# Changing an antibody Fv against a Planktothrix 2Fe-2S iron-sulfur cluster-binding protein

Target sequence: MDLTSSDSEINSQNNTPEIPVKTATIVFAKSGKTITCTENELILDVAEREGIPIPSSCRSGNCGTCQQKLIEGQIQYNNNPDAAKDLEPGMILTCSAQAINTVVIDA

Starting Fv, with heavy (HC) and light (LC) chains each numbered sequentially: VH: EVQLQQSGAELVRPGALVKLSCKASGFTITDYFIHWVKQRPEQGLEWIGWITSLADVSIYDPRFRGKASITADTSSNTAYLQLSSLTSEDAAVYYCATSYIGSIRGMGYWGQGTTLTVSA VL: DIQMTQSPSSLFASLGGKVTITCKASQDIDDNLAWFQHKPGKGPRLLIHYTDTLEPGIPSRFSGSGSGRDYSFSISNLEPEDIATYYCLQFGAVSTFGGGTKLEIK

Backbone model:
Amino acid sequence: MDLTSSDSEINSQNNTPEIPVKTATIVFAKSGKTITCTENELILDVAEREGIPIPSSCRSGNCGTCQQKLIEGQIQYNNNPDAAKDLEPGMILTCSAQAINTVVIDA
Amino acid sequence: EVQLQQSGAELVRPGALVKLSCKASGFTITDYFIHWVKQRPEQGLEWIGWITSLADVSIYDPRFRGKASITADTSSNTAYLQLSSLTSEDAAVYYCATSYIGSIRGMGYWGQGTTLTVSA
Amino acid sequence: DIQMTQSPSSLFASLGGKVTITCKASQDIDDNLAWFQHKPGKGPRLLIHYTDTLEPGIPSRFSGSGSGRDYSFSISNLEPEDIATYYCLQFGAVSTFGGGTKLEIK
Repeated sequence: MDLTSSDSEINSQNNTPEIPVKTATIVFAKSGKTITCTENELILDVAEREGIPIPSSCRSGNCGTCQQKLIEGQIQYNNNPDAAKDLEPGMILTCSAQAINTVVIDA
Repeated sequence: EVQLQQSGAELVRPGALVKLSCKASGFTITDYFIHWVKQRPEQGLEWIGWITSLADVSIYDPRFRGKASITADTSSNTAYLQLSSLTSEDAAVYYCATSYIGSIRGMGYWGQGTTLTVSA
Repeated sequence: DIQMTQSPSSLFASLGGKVTITCKASQDIDDNLAWFQHKPGKGPRLLIHYTDTLEPGIPSRFSGSGSGRDYSFSISNLEPEDIATYYCLQFGAVSTFGGGTKLEIK
């Protein structure tokens, strides 16, 4: 009896592991681009790789340089950025923000 | 060849609903925004809104919310503008436009326009 | 809600002359402004995007400038083909046209 794979228990649990990272979609309204990404990605990082001009400086959420207007959708912050509490209504810090599902950014 | 081909002229009654079409050829509408613009001789050009069919998101000028609905059918490569509760103020030429061809911003390509007439 | 105030609403000019049209935004629009030409019976034509960048095939006698809230568009060496209505457009998530300027040439 070939039980060389008694570790068949690995194969008997042959469920595809669910990857916790969900896809997201960012619509950059001024640039006219719609980008598919993941909910783990920071909006500023997505913008930079796609050539979307968003100013940045500290990238830690302290200075507010990366702020942009969120037109539609929801974001979550990957930290607790100090500058977020000082933003005008509707503004977000793209250097700390992750898109949830679909968002529209005025950039 | 890149083209936006719009549906033909419409004559409708007040209170009716109309759906105008804008068929793209030479490019895929999922890759670009499709804008709709209203033109009346005395009021000039008015921007209505846009759609990005990849995200299924449409955005409107506040003056057109409740009046206009912009949709797209990716299988037919066509965008639509639906206008409801028509009045004489809706009589206009309607254009679709896209930023395709070398420009990230602006509306560089335009359809030929669709004339909408509203009469009793 | 960005408002665009375009001036003048109409003007007459002579062949070979120069005209300047202005648009003022109700808030800073960060150079996100385009200029269009519109002739009867045709769709609008994009001339300039991002304040001062000429579209391919547009003659250099067309120009744009400005920043912040204040933008200008000029046509030099006016030709008969320049008879049209001209519009600025601020572009963003919601875009807004100016009121237009009807140009007539003697």

Every structure and binding effect described here is a computed prediction, and none has been measured.

## LC Phe91Gly

Q: Is predicted binding better after LC Phe91Gly, in CDR-L3?

A: No, it's worse, so the starting design remains the reference, the best so far. Glycine removes an aromatic ring and loosens the backbone, but neither design has a reliable pose, so contacts cannot explain the result.

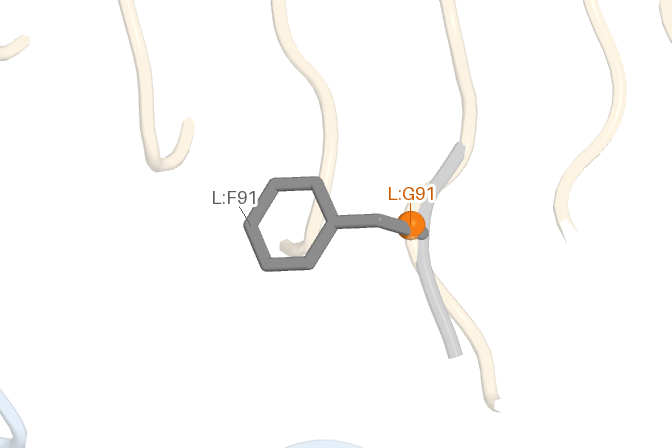
LC Phe91Gly, with the earlier binder overlaid on the new pose, shows the old side chain in gray and the new in orange, with no target residue (blue in these close-ups) near enough to draw. These views use one predicted model apiece and draw its polar contacts as dashes; the text follows the consensus of the predictions, so the two can differ.

## HC Ala55Leu + Val57Trp

Q: Is HC Ala55Leu + Val57Trp predicted to be affinity-enhancing, affinity-reducing or neutral?

A: Affinity-reducing, and the reference stays. Both changes add hydrophobic bulk to CDR-H2. The pose remains uncertain, leaving no contacts to interpret.

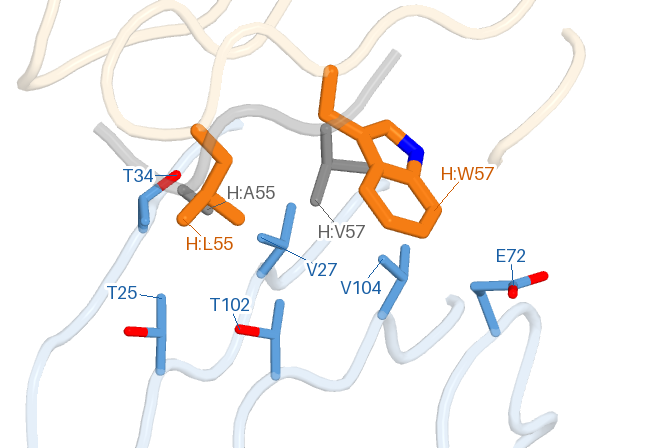
HC Ala55Leu + Val57Trp is shown with target Thr25, Val27, Thr34, Glu72, Thr102 and Val104.

## LC Val94Tyr

Q: Which is predicted to bind more tightly, the LC Val94Tyr variant or the reference?

A: The variant, which becomes the reference. A credible pose now appears, with this CDR-L3 tyrosine resting against Ile71 in a target loop. Its broad ring probably covers a hydrophobic side chain that the shorter valine struggles to reach.

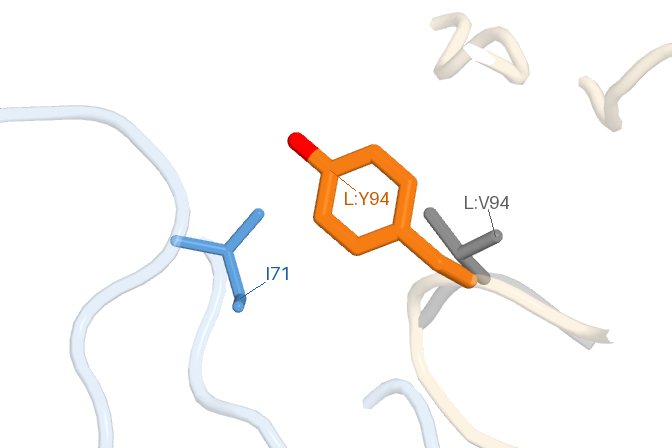
LC Val94Tyr is shown with target Ile71.

## HC Phe33Trp

Q: How does HC Phe33Trp affect predicted binding strength?

A: It decreases, and the change is dropped. In CDR-H1, tryptophan touches the same target residues as phenylalanine: Val27, Ala29 and Gly32. Elsewhere, HC Thr52 loses its hydrogen bond to target Thr34, HC Arg105 loses one to the target Lys30 backbone, and HC Ile59 leaves target Glu72. The larger ring may prop the surfaces apart.

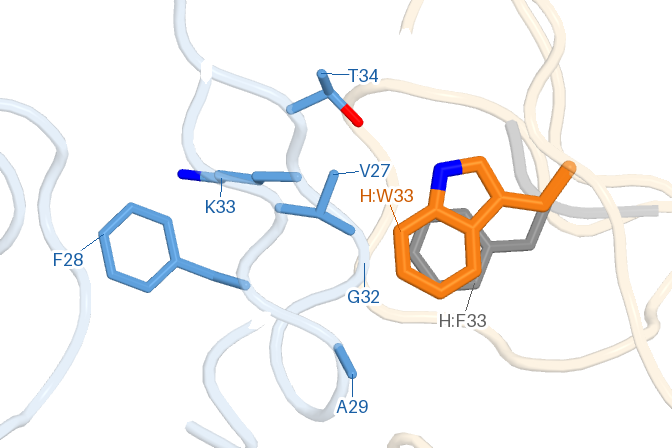
HC Phe33Trp is shown with target Val27 through Gly32 (except Lys30 and Ser31), Lys33 and Thr34.

## HC Phe33Met + Arg105Pro

Q: Does HC Phe33Met + Arg105Pro improve predicted binding?

A: Yes, and both changes enter the reference. HC Met33 keeps only target Gly32 among the phenylalanine's partners. In CDR-H3, HC Arg105 lay against target Lys30 and hydrogen-bonded to its backbone; proline gives up that bond but nestles against target Lys30 and Ser31.

Flexible methionine may fit this surface more easily, while proline may stiffen the loop and removes a positive charge beside a lysine. Either could account for the gain.

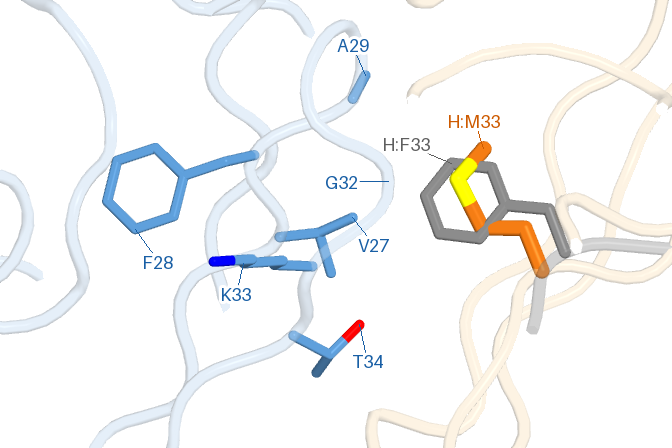
HC Phe33Met is shown with target Val27, Phe28, Ala29, Gly32, Lys33 and Thr34.

## HC Thr52Arg + Val57Gln

Q: Would you class the predicted effect of HC Thr52Arg + Val57Gln as affinity-enhancing, affinity-reducing or neutral?

A: Strongly affinity-reducing, so the reference holds. These CDR-H2 positions face the target's strands, where HC Thr52 touches Val27 and hydrogen-bonds to Thr34, and HC Val57 meets Val104. The variant has no reliable pose. Long polar side chains are plausibly poor partners for two valines, though neither change is tested alone.

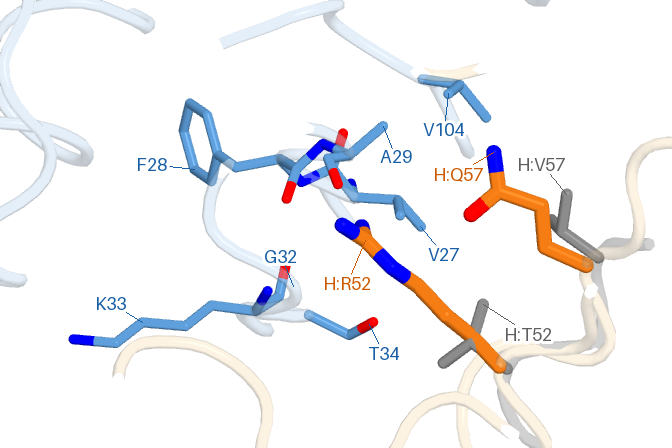
HC Thr52Arg + Val57Gln is overlaid on the reference pose, with target residues including Val27, Thr34 and Val104.

## LC Ala93Gly

Q: Between the LC Ala93Gly variant and the reference, which has the tighter predicted binding?

A: The reference, which is kept. The CDR-L3 alanine sits against target Ile71 and Asp106, and its backbone hydrogen-bonds to that aspartate. Glycine preserves the bond but loses the packing, suggesting that even one methyl group fills useful space here.

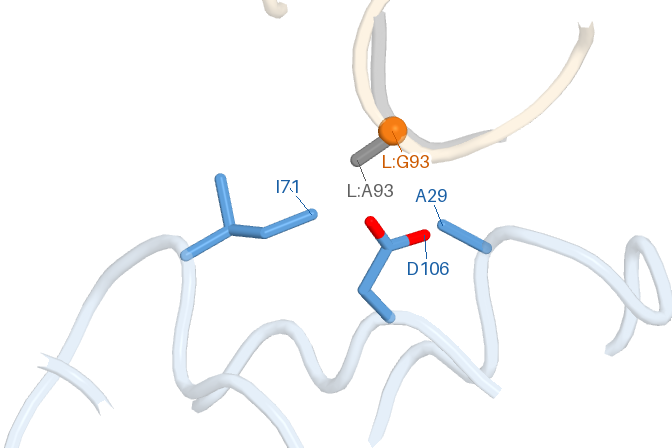
LC Ala93Gly is shown with target Ala29, Ile71 and Asp106.

## LC Gly92Ile

Q: What happens to predicted binding strength with LC Gly92Ile?

A: It falls sharply, and glycine stays. This CDR-L3 residue only grazes target Ala29, Lys30 and Asp106, yet with isoleucine no dependable pose remains. A branched side chain may have no room here, or the loop may need a backbone shape that glycine allows.

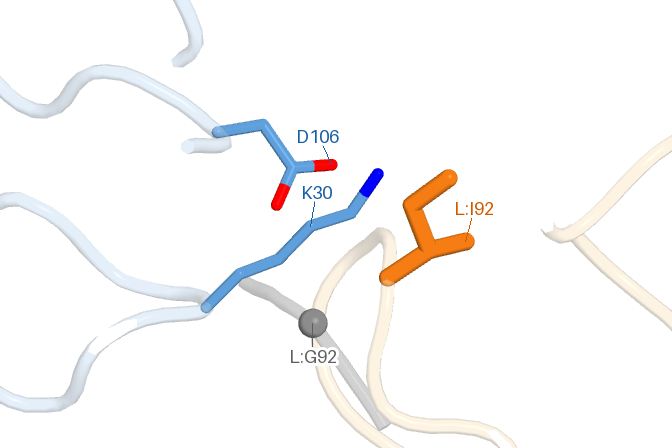
LC Gly92Ile is overlaid on the reference pose, with target Lys30 and Asp106.

## LC Tyr94Asp

Q: Is binding expected to be better after LC Tyr94Asp?

A: No, it's worse, and tyrosine is retained. The ring's contact with target Ile71 disappears, and aspartate finds no lasting partner. HC Met33 picks up target Ala29, apparently without making up the loss. A short, charged side chain seems ill suited to covering isoleucine.

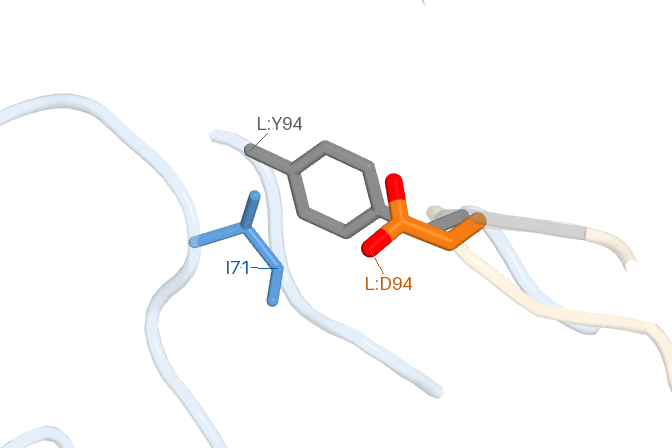
LC Tyr94Asp is shown with target Ile71.

## HC Thr52Asp + Leu54Glu

Q: In the prediction, is HC Thr52Asp + Leu54Glu affinity-enhancing, affinity-reducing or neutral?

A: Strongly affinity-reducing, and both changes are discarded. In the reference, HC Thr52 touches target Val27 and hydrogen-bonds to target Thr34, which HC Leu54 also leans on. With two carboxylates in CDR-H2, the pose becomes uncertain. Burying charges against these uncharged strand residues is probably costly, though each change's share is unknown.

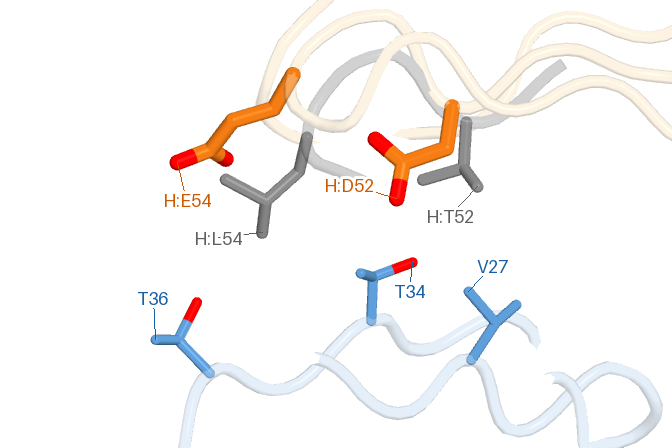
HC Thr52Asp + Leu54Glu is overlaid on the reference pose, with target Val27, Thr34 and Thr36.

## LC Asn32Asp + Thr51Ala

Q: Which is modelled as the tighter binder, the LC Asn32Asp + Thr51Ala variant or the reference?

A: The variant, and it takes over as the reference. In CDR-L1, asparagine already lies against target Lys30. Aspartate, similar in shape but negatively charged, keeps that contact and adds a salt bridge. LC position 51, in CDR-L2, has no persistent target contact before or after. The salt bridge is the likelier explanation, but this design cannot separate the two changes.

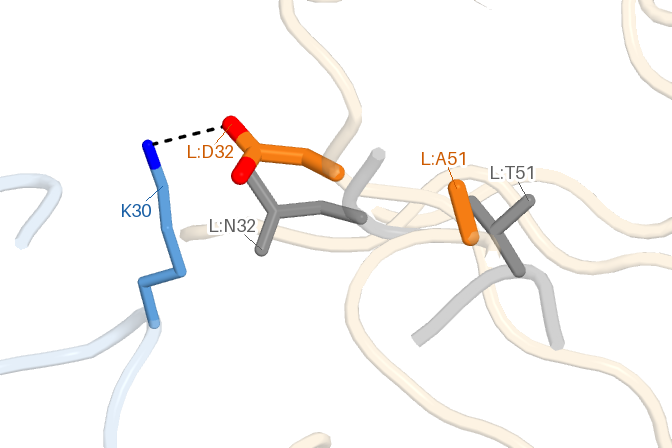
LC Asn32Asp + Thr51Ala is shown with target Lys30.

## HC Met33Trp + LC Tyr94Val

Q: What is the predicted impact of HC Met33Trp + LC Tyr94Val on binding strength?

A: It decreases greatly, and the reference stands. HC Met33 touches target Ala29 and Gly32; tryptophan adds Val27 and Phe28, and HC Pro105 gains contact with target Lys30. However, HC Ser99 in CDR-H3 loses both its packing against target Gly32 and its hydrogen bond to that residue's backbone. LC Tyr94 only brushes target Ile71 in this reference, and valine makes no stable contact.

Both residues fared worse than their alternatives in earlier single changes, so both probably contribute. Touching more of the target does not guarantee a better fit.

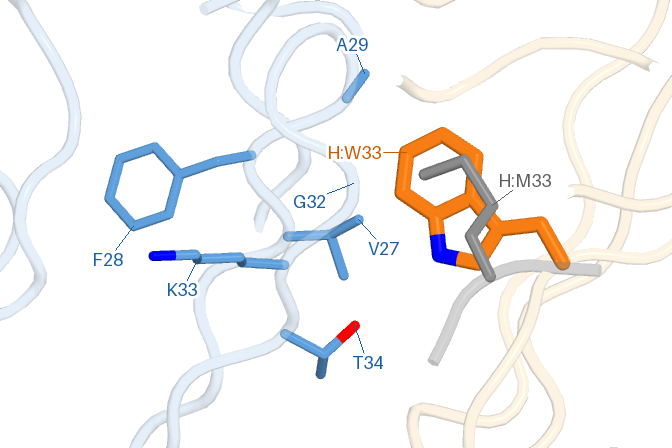
HC Met33Trp is shown with target Val27, Phe28, Ala29, Gly32, Lys33 and Thr34.

## HC Ala55Leu

Q: Is predicted binding better with HC Ala55Leu alone?

A: No, it's much worse, and alanine stays. Alanine lightly skims target Thr25, Val27, Thr34 and Thr102. Leucine presses on Thr25 and Thr102, but HC Leu54 loses target Thr34 and HC Val57 loses target Val104. The extra bulk seems to lever CDR-H2 off the strands.

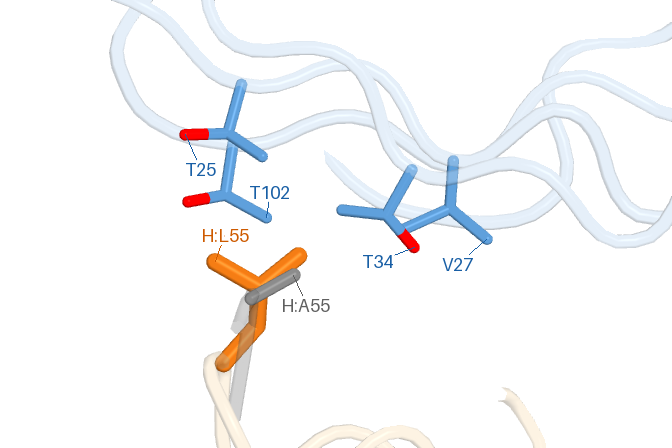
HC Ala55Leu is shown with target Thr25, Val27, Thr34 and Thr102.

## HC Thr52Ile

Q: Should HC Thr52Ile be expected to enhance affinity, reduce it or leave it alone?

A: To reduce it, so threonine is kept. Isoleucine touches target Val27 and Thr34, but lacks a hydroxyl for the hydrogen bond to Thr34. HC Ser99 also loses its bond and packing with target Gly32. This position appears to need both threonine's compact shape and its hydroxyl.

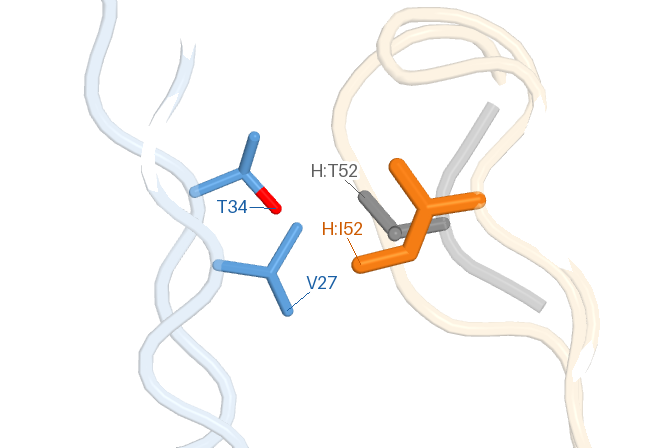
HC Thr52Ile is shown with target Val27 and Thr34.

## LC Tyr50Met + Phe91Gln

Q: Does the LC Tyr50Met + Phe91Gln variant or the reference bind more tightly in the prediction?

A: The reference does, and it carries on. LC Tyr50, in CDR-L2, has a glancing contact with target Pro53 that methionine does not sustain. LC Phe91 lies against target Lys30, which glutamine hardly reaches. The ring probably supports the lysine's hydrocarbon stem, although either change could contribute to the decline.

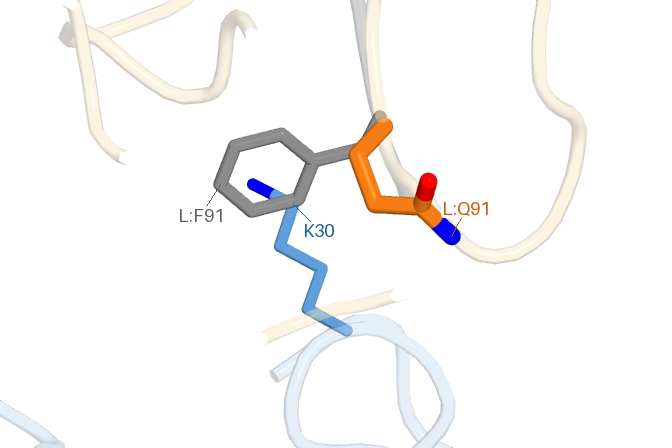
LC Phe91Gln is shown with target Lys30.

## HC Met33Phe + LC Asp32Asn

Q: How does computed binding strength respond to HC Met33Phe + LC Asp32Asn?

A: It decreases, and neither reversion is kept. Phenylalanine adds target Val27 to methionine's contacts with Ala29 and Gly32, but HC Ser99 again loses its bond and packing with target Gly32. Asparagine gives up the salt bridge and scarcely meets target Lys30. Crowding by the ring and loss of charge are both plausible causes.

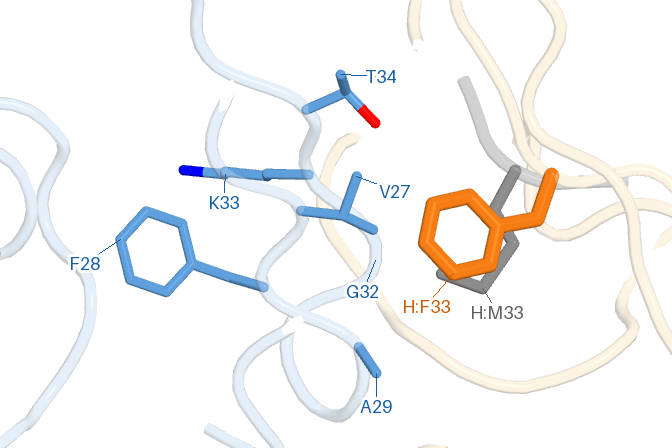
HC Met33Phe is shown with target Val27, Phe28, Ala29, Gly32, Lys33 and Thr34.

## What this target wants from a binder

The best design carries HC Phe33Met + Arg105Pro and LC Asn32Asp + Thr51Ala + Val94Tyr. It is predicted to bind far better than the start, with moderate confidence in its interface.

Its sequence is: VH: EVQLQQSGAELVRPGALVKLSCKASGFTITDYMIHWVKQRPEQGLEWIGWITSLADVSIYDPRFRGKASITADTSSNTAYLQLSSLTSEDAAVYYCATSYIGSIPGMGYWGQGTTLTVSA VL: DIQMTQSPSSLFASLGGKVTITCKASQDIDDDLAWFQHKPGKGPRLLIHYADTLEPGIPSRFSGSGSGRDYSFSISNLEPEDIATYYCLQFGAYSTFGGGTKLEIK

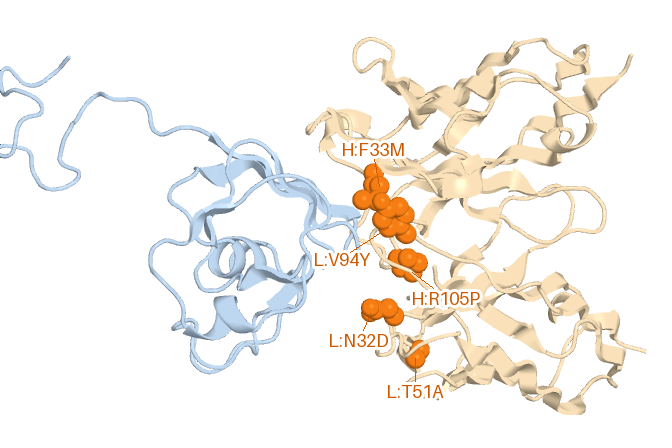
The final complex shows the target in pale blue, the binder in pale orange and the side chains that differ from the start as orange spheres.

Along the target's strands, the predictions favor uncharged side chains that fit closely. HC Trp50 covers target Val27 and Val104, HC Val57 meets target Val104, and HC Leu54 rests on target Thr34. HC Thr52 offers that threonine a hydroxyl, while HC position 55 does best small. Near target Ala29 and Gly32, the favored design pairs flexible HC Met33 with HC Ser99, which hydrogen-bonds to the glycine's backbone.

At the target's loops, the predictions favor a carboxylate and an aromatic ring around Lys30, supplied by LC Asp32 and Phe91. CDR-L3 does best with glycine at 92, alanine at 93 against target Ile71 and Asp106, and tyrosine at 94, although the tyrosine's final contact is light. HC Pro105 and LC Ala51 are retained, but their individual value is unknown.

The predictions argue against tryptophan at HC 33, bulk at HC 55 or LC 92, charges where CDR-H2 meets the strands, and trimming LC 91, 93 or 94. Above all, they disfavor a larger side chain that gains contacts at the expense of its neighbors' hydrogen bonds and packing.